Biochemist: An exposed isoleucine sits on a helix among lysines and arginines in our target, small ribosomal subunit protein bS18. The binder is a nanobody, numbered sequentially.

Target: MTNQNQSQTQTTQTVEKVSSRQKKKKRVCSFCVERIYDIDYKDVNRLKKFLTERGKIMPRRTTGNCARHQRQLTRAIKRARILALLPFIVE

Starting nanobody: QVQLVESGGRLVQTGGSLRLSCAASGDVPSIDVVGWFRQAPGKEREFVAAIEWRSGRTYYADSVAGRFTISRDNAKNTVALQMNSLKPEDTAIYYCAARDDVWGPGGYSYWGQGTQVTVSS

Predicted structure:
């Protein structure tokens, strides 16, 4: 067992740290930024932005939404589909 | 795969009540949501009410909330729409419709032929 190349490891870690910071793209919950406490299922244009090209709900890793708003978004989209507020896609 | 047949539409007076029924047959286990829509002369078809097939959760358009009640009879594969406090604005052809996956992008794929409801002044 060697912490072989600690100098190299430190140099590599430092470079990767800088690269990670420069390459890091933060996704933040836009609903939180806009101070939206409850997502409106009637806001169809906003809901559409969180659907994939095939009309599926985008996951949190893609949207950047906090857990609370992602649950609200999912419920709002389900309700909007049931109420026929969202256009459907026929494959 | 799924056939829907509505019944119960007729002429009623303002303030009256009417119960519509929708019988489902065919691939009933695939149904996720059943809804009622209506289309008045010269207007686009609009959502009225829906019920999730398994959970029984209900949904209503704002214009009918508190006056209409959707329910399901599991034993008969039927969905009912109880319409109370009817108004002339409720006059329309009422359609039963079903969709098999609320989590997918598809819409209501199965439709009945419609039943006429007329509310006189």
């Amino acid at each position: 067992m060697t912490n072989q190349n600690q100098s190299q490891t430190q140099t590599t870690q430092t470079v990767e740290k800088v690269s990670s910071r420069q390459k890091k793209k933060k996704r933040v919950c836009s609903f939180c930024v806009e101070r939206i406490y409850d997502i409106d299922y009637k806001d169809v244009n906003r809901l559409k932005k969180f659907l994939t090209e095939r009309g599926k709900i985008m996951p949190r890793r893609t949207t950047g939404n906090c857990a609370r708003h992602q649950r609200q978004l999912t419920r709002a989209i389900k309700r909007a589909r049931i109420l026929a507020l969202l256009p459907f896609i026929v494959e | 795969q799924v056939q829907l047949v509505e019944s119960g539409g007729r002429l009623v007076q303002t303030g009256g009540s009417l119960r519509l029924s929708c019988a489902a047959s065919g691939d009933v286990p695939s149904i996720d949501v059943v809804g009622w829509f209506r289309q008045a002369p010269g207007k686009e078809r609009e959502f009225v009410a829906a019920i999730e097939w398994r959970s029984g959760r209900t949904y209503y358009a704002d214009s009918v909330a508190g006056r209409f009640t959707i329910s399901r009879d599991n034993a008969k594969n039927t969905v009912a729409l109880q319409m109370n406090s009817l108004k002339p604005e409720d006059t329309a052809i009422y359609y039963c419709a079903a969709r098999d996956d609320v989590w997918g992008p598809g819409g209501y794929s199965y439709w009945g032929q419609g039943t006429q409801v007329t509310v006189s002044s």

How do they meet?

Structural biologist: That isoleucine, the target's Ile82, lies against the binder's Val33, Tyr59 and Val102. The binder's CDR3 reaches toward the target's loops, while framework residues Phe37 and Phe47 cover target Ala84 and Leu83. Every structure and binding effect here is a computed estimate, with nothing measured.

Biochemist: Take G104Q+G107L. These CDR3 glycines graze the target's Arg81 and Phe88, respectively. How does the mutant stack up against the start?

Structural biologist: Far behind in predicted binding, with no reliable placement. Larger side chains may crowd the loop, though either mutation could be responsible.

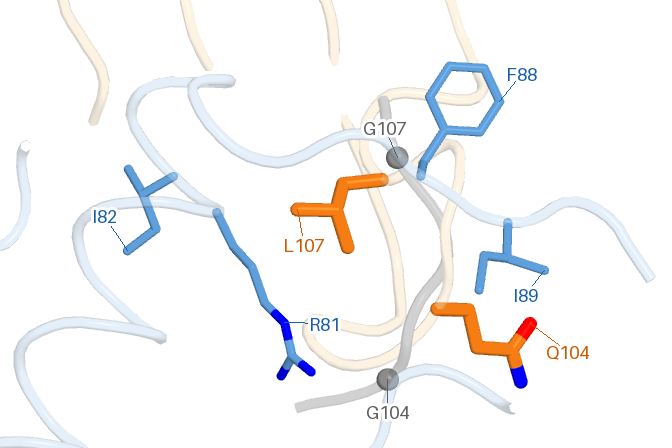
G104Q+G107L overlaid on the earlier pose near Arg81 and Phe88, with old side chains gray, new ones orange and target residues blue. Only one of the repeated predictions is pictured each time, with dashes for its possible hydrogen bonds; the description keeps to bonds found in a majority of the models.

Biochemist: In Y59R+Y108N, Tyr59 of CDR2 covers target Arg79, Ile82 and Leu83, and Tyr108 of CDR3 hydrogen-bonds to Ile82's backbone. Summarise the consequence.

Structural biologist: Greatly reduced predicted binding, and no dependable pose. Both rings go, and arginine plausibly suits this positively charged helix poorly.

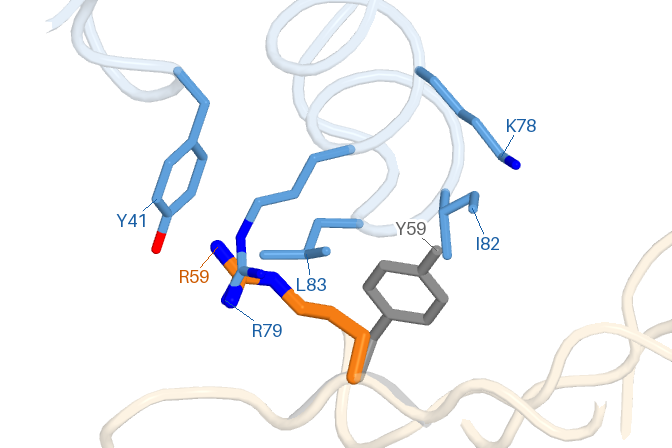
Y59R overlaid on the earlier pose, near target Arg79, Ile82 and Leu83.

Biochemist: Tell me what V102Q+G107V does to affinity. Val102 in CDR3 meets target Lys78 and Ile82 and bonds to Arg81 through its backbone; Gly107 skims Phe88.

Structural biologist: It lowers predicted affinity sharply, leaving the pose uncertain. Polar glutamine may fit badly against Ile82, or valine may lack room at 107.

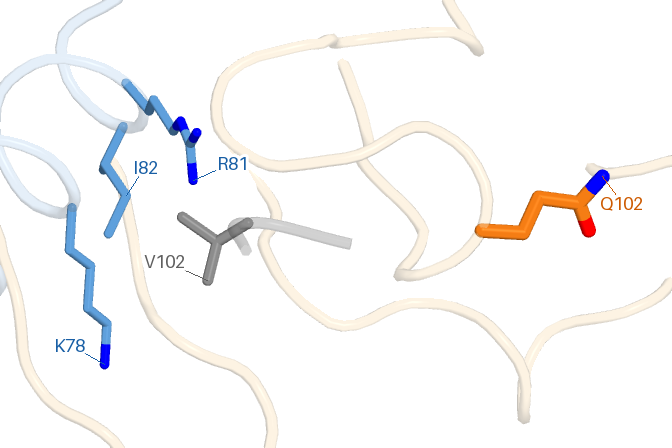
V102Q overlaid on the earlier pose, beside target Lys78, Arg81 and Ile82.

Biochemist: R99M+G104N changes two CDR3 residues that only brush target Arg81. Where does it stand?

Structural biologist: Ahead in the prediction, so it becomes the best design so far. Met99 still brushes Arg81, Asn104 grazes target Lys56, and the binder's Pro105 now rests against that lysine. Removing a positive charge near Arg81 may help, but the two mutations aren't separated.

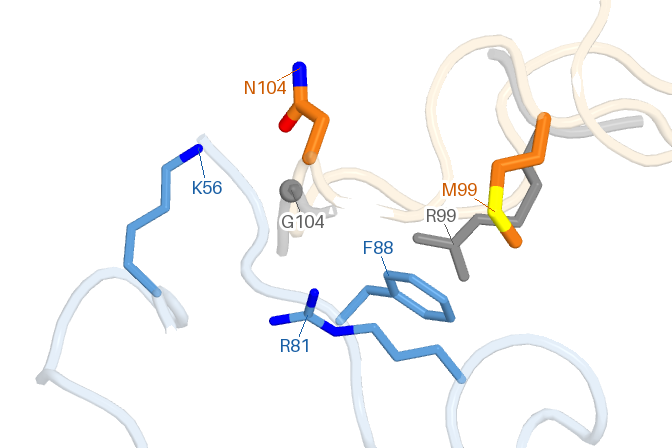
R99M+G104N with target Lys56, Arg81 and Phe88.

Biochemist: From there, what follows from M99I+W103Y+G106D, all in CDR3? Trp103 nestles against target Ile57, Thr74 and Lys78; Met99 grazes Arg81, and Gly106 grazes Phe88 and Ile89.

Structural biologist: Much weaker predicted binding. Tyr103 finds no lasting contact, and Ile99 only skims Ile82. Asp106 pairs with Arg81 and meets Ile89, and the binder's Asp32 pairs with Lys78, but Glu52 loses its salt bridge to Lys78 and Val102 loses its hold on Lys78 and Arg81. The new charge pairs apparently cannot compensate.

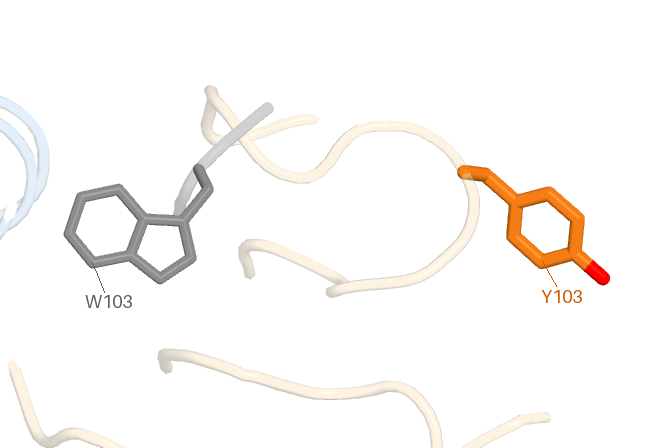
W103Y with the old binder overlaid on the new pose and no target residue close enough to draw.

Biochemist: What does S55D+D100P+P105G do to affinity? Ser55 in CDR2 and Asp100 in CDR3 make no persistent contact. Pro105 lies against target Gly55, Lys56 and Ile89, with a backbone-to-backbone hydrogen bond to Ile89.

Structural biologist: It raises predicted affinity, and all three are carried forward. Gly105 keeps the hydrogen bond without proline's packing, while Asp55 and Pro100 stay off the target. The contacts don't explain the gain; Pro100 might favor a useful loop shape.

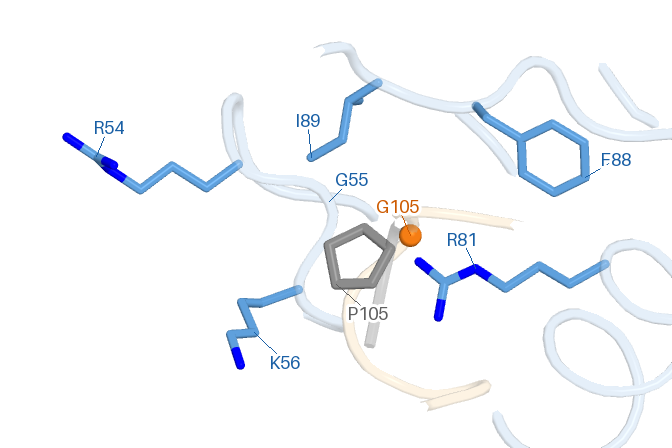
P105G among target Arg54, Gly55, Lys56 and Ile89.

Biochemist: Now V102Q+G105I. Val102 touches target Lys78, Arg81 and Ile82, and Gly105 has that bond to Ile89. How does it compare with the best design so far?

Structural biologist: It is predicted to trail badly. Gln102 makes no stable contact, Ile105 merely skims Phe88, Ile89 and Glu91, and Trp103 loses its backbone bond to Arg81. Both Gln102 mutants fare badly, suggesting a preference for valine, though each carries another mutation.

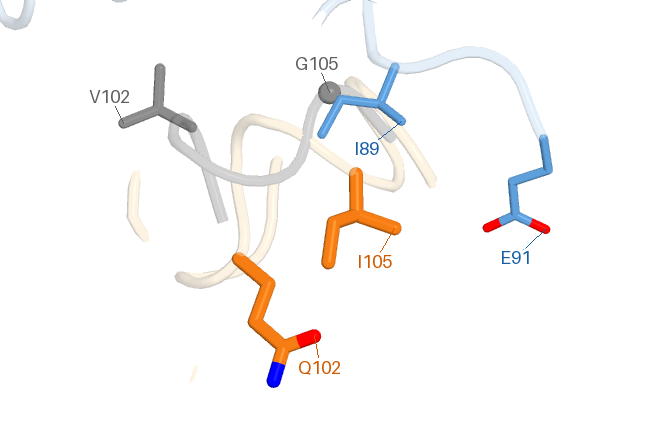
V102Q+G105I near target Ile89 and Glu91, with the old binder overlaid on the new pose.

Biochemist: Sum up Y59L+N104I. Tyr59 covers target Arg79 and Ile82; Asn104 lightly touches Arg54, Gly55, Lys56 and Arg81.

Structural biologist: Reduced binding is predicted. Leu59 keeps those partners and adds Leu83, and Ile104 remains peripheral, but Gly105's bond to Ile89 disappears. Branched isoleucine may distort the neighboring backbone.

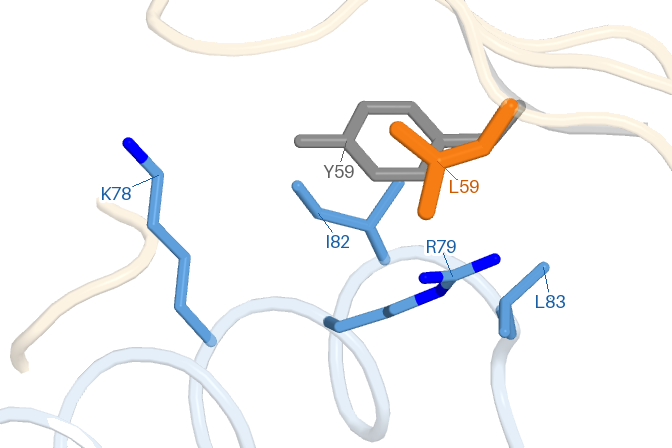
Y59L beside target Arg79, Ile82 and Leu83.

Biochemist: And affinity with N104D+Y108L? Asn104 has those light contacts, while Tyr108 both leans on target Ile82 and bonds to its backbone.

Structural biologist: Expected affinity falls steeply, and no trustworthy pose emerges. Aspartate might seem suited to the basic neighbors, but leucine cannot supply tyrosine's hydrogen bond, which may matter more.

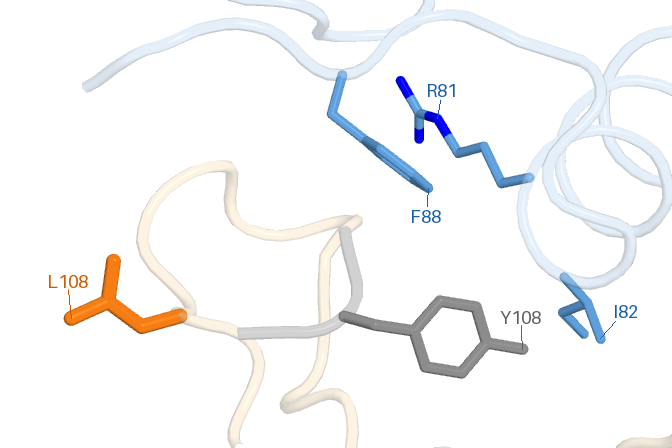
Y108L overlaid on the earlier pose, near target Arg81, Ile82 and Phe88.

Biochemist: How does E52L+G107S stack up? Glu52 in CDR2 pairs with target Lys78 and touches Ile82; Gly107 skims Phe88.

Structural biologist: Behind, by prediction. Leu52 keeps Ile82 but forfeits the salt bridge. Ser107 grazes Phe88 and Ile89, and Gly105 loses its bond to Ile89. Either loss could account for it.

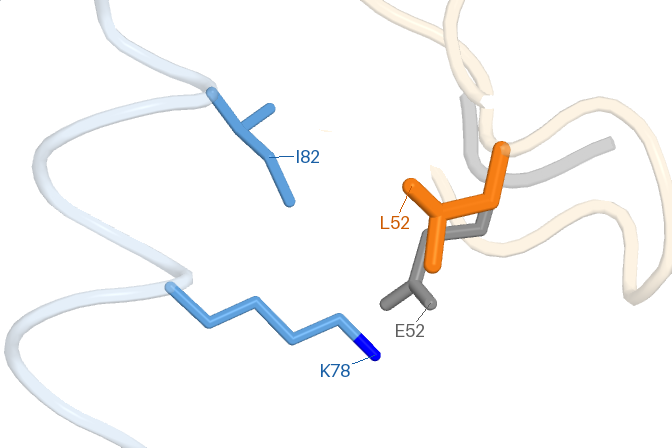
E52L with target Lys78 and Ile82.

Biochemist: E52I+Y108V replaces Lys78's salt-bridge partner and the tyrosine bonded to Ile82. What is the consequence?

Structural biologist: Severely reduced predicted binding, without a credible pose. Neither hydrocarbon side chain can make the polar interaction it replaces, which is the likely cost.

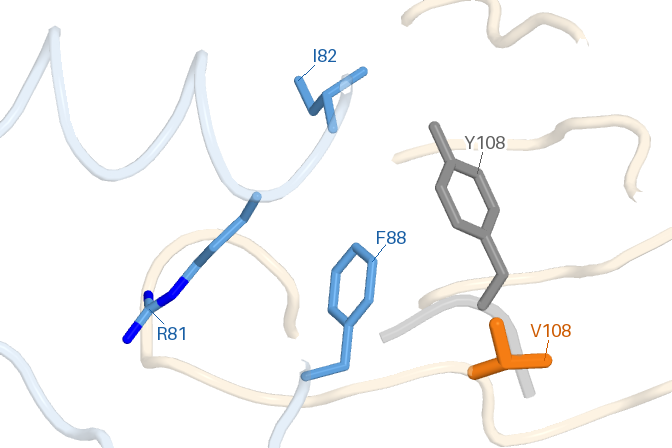
Y108V near target Arg81, Ile82 and Phe88.

Biochemist: Tell me what Y59R+G105L+Y108M does. The tyrosines both touch target Ile82, and Gly105 bonds to Ile89.

Structural biologist: It greatly lowers modelled affinity, and the placement is unresolved. Arginine again arrives near target Arg79, and Ile82 loses both rings, but no single mutation can be blamed.

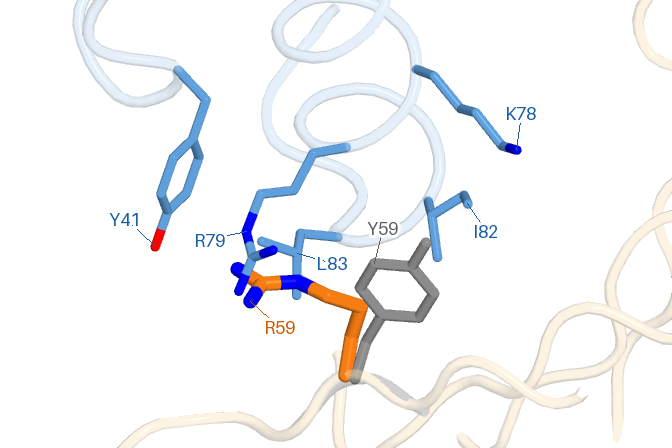
Y59R overlaid on the earlier pose, by target Lys78, Arg79 and Ile82.

Biochemist: Where does N104S+G105P+G106K land? Gly105 holds target Ile89, while Asn104 only brushes the Arg54 loop and Arg81, and Gly106 brushes Phe88 and Ile89.

Structural biologist: Roughly level in predicted binding, so it isn't adopted. Pro105 keeps the backbone bond and rests against Arg54, Gly55 and Ile89. Ser104 grazes Arg81, and Lys106 grazes Phe88, Ile89 and Glu91. This stretch seems to tolerate some change while that bond survives.

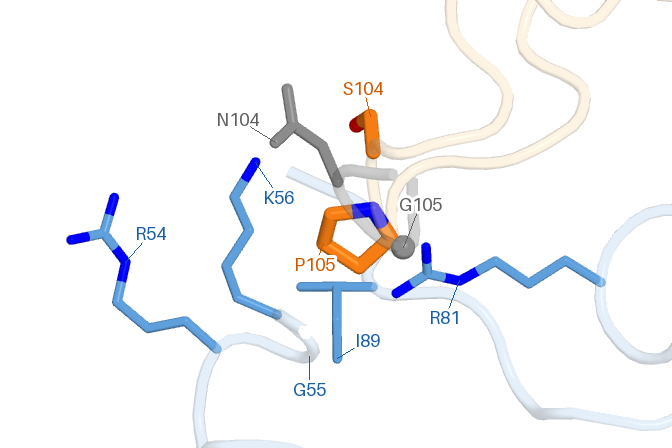
G105P+N104S with target Arg54, Gly55, Arg81 and Ile89.

Biochemist: Summarise W103N+Y108F. Trp103 lies against target Ile57, Thr74 and Lys78, and Tyr108 bonds to Ile82.

Structural biologist: Weaker computed binding. Asn103 retains the backbone bond to Arg81 but none of the packing. Phe108, lacking the hydroxyl, only skims Arg81, Ile82 and Phe88. Both losses probably contribute.

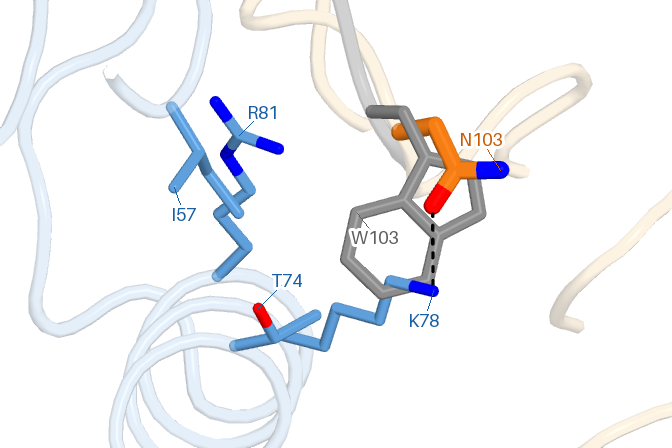
W103N with target Ile57, Thr74, Lys78 and Arg81.

Biochemist: What happens to affinity with N104Q+G105D, changing the lightly engaged asparagine and the glycine bonded to target Ile89?

Structural biologist: It drops in the prediction. Gln104 brushes Gly55, Lys56, Ile57 and Arg81. Asp105 lies against Lys56, but the Ile89 bond is gone, and approaching a lysine seems a poor exchange.

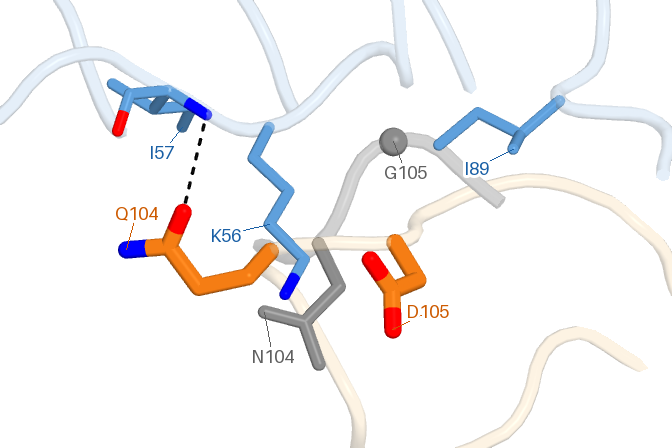
G105D+N104Q near target Lys56, Ile57 and Ile89, with the old binder overlaid on the new pose.

Biochemist: How does W103F+N104G compare? Again, Trp103 meets target Ile57, Thr74 and Lys78, and Asn104 touches only lightly.

Structural biologist: About level in predicted binding; the best design so far stays. Phe103 preserves that packing and the Arg81 backbone bond, and Gly104 keeps the light contacts. A nonpolar ring appears sufficient. The tyrosine mutant lost this patch, perhaps through its hydroxyl or its accompanying mutations.

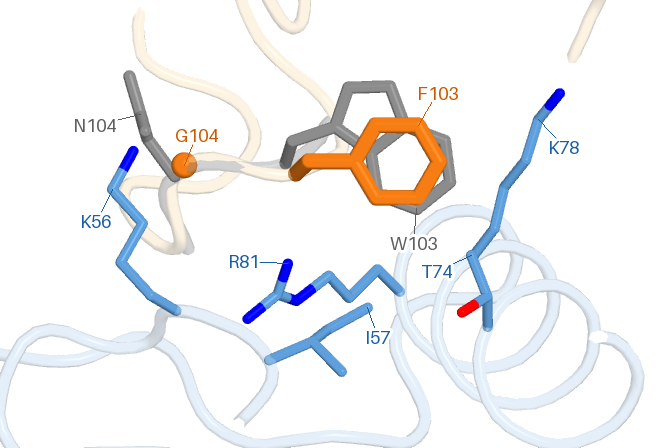
W103F+N104G with target Lys56, Ile57, Thr74 and Lys78.

Biochemist: What results from V33I+E52M+G105A? Val33 in CDR1 touches target Ile82, Glu52 pairs with Lys78, and Gly105 bonds to Ile89.

Structural biologist: Reduced binding, as modelled. Ile33 still meets Ile82, and Ala105 keeps the bond while touching Gly55 and Ile89. Met52 lies against Lys78 without a complementary charge, making the missing salt bridge the likeliest cause.

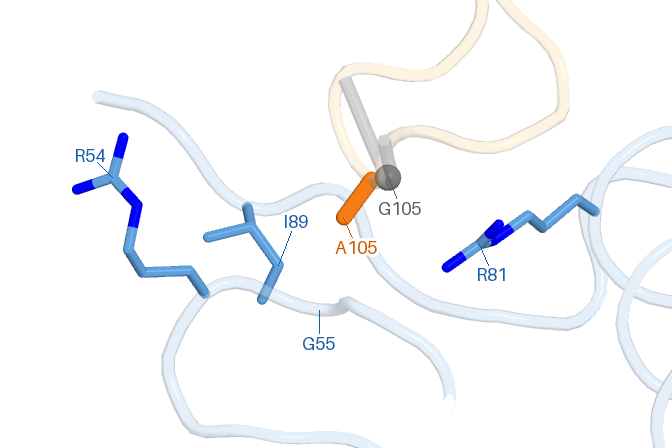
G105A with target Arg54, Gly55 and Ile89.

Biochemist: Tell me about affinity for M99Q+W103N+G105W. Met99 grazes target Arg81, Ile82 and Phe88, Trp103 fills the Ile57 patch, and Gly105 holds Ile89.

Structural biologist: Predicted affinity is far lower. Gln99 gains a bond to Arg81's backbone, but Asn103 keeps only its backbone bond, Trp105 touches Ile89 without bonding, and Val102 leaves Ile82. Bulk at 105 apparently cannot replace bulk at 103.

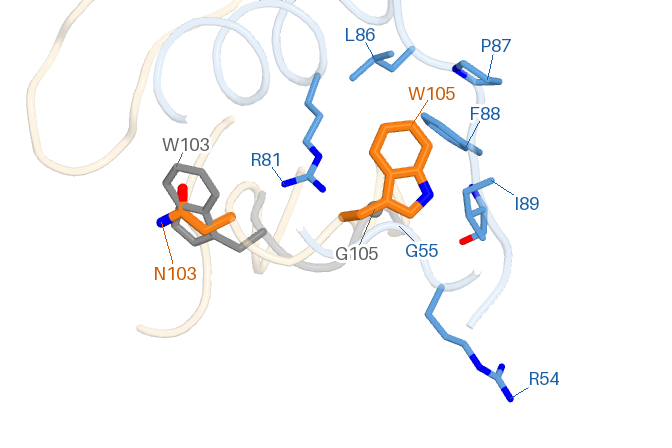
W103N+G105W with target Arg81, Phe88 and Ile89.

Biochemist: How does V34F+N104G stack up? Val34 in CDR1 has no regular target contact, and Asn104 skims the Arg54 loop and Arg81.

Structural biologist: Ahead in predicted binding, and both are kept. Phe34 stays off the target, and Gly104 grazes Arg54, Lys56 and Arg81. The contacts offer no explanation. Since N104G was neutral alongside W103F, Phe34 may help indirectly by supporting the loops, but it never appears alone.

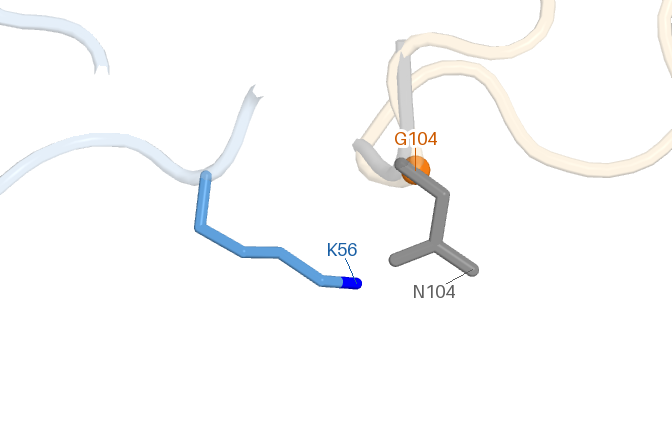
N104G beside target Lys56.

Biochemist: Which design is best overall?

Structural biologist: That one, predicted to bind far better than the start, with a confidently modelled interface. It carries V34F+S55D+R99M+D100P+P105G, with position 104 back to glycine and Met99 now against target Phe88.

Final nanobody: QVQLVESGGRLVQTGGSLRLSCAASGDVPSIDVFGWFRQAPGKEREFVAAIEWRDGRTYYADSVAGRFTISRDNAKNTVALQMNSLKPEDTAIYYCAAMPDVWGGGGYSYWGQGTQVTVSS

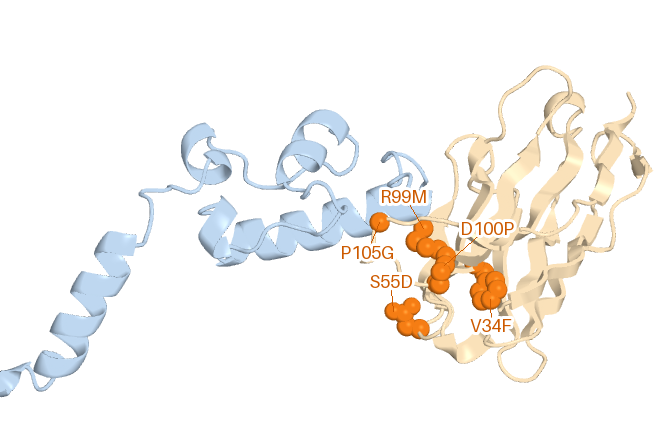
The final complex, with the target pale blue, the binder pale orange and side chains differing from the start as orange spheres.

Biochemist: So what does this target want?

Structural biologist: The predictions favor surrounding its Ile82 with the binder's Val33, Tyr59, Val102 and Tyr108, the last also bonding to its backbone. They favor glutamate at 52 for Lys78, tryptophan or phenylalanine at 103 for Ile57, Thr74 and Lys78, and methionine at 99 near Phe88. Framework phenylalanines cover Leu83 and Ala84 throughout the best designs, though neither is varied.

CDR3 should keep its backbone bonds to Arg81 and Ile89, with glycine or proline at 105, a small residue at 104 and glycine at 107. The predictions disfavor arginine at 59, glutamine at 102, asparagine at 103, bulk at 105, and replacing Glu52 or Tyr108. Because the mutations always come in combination, each single-position preference remains an inference.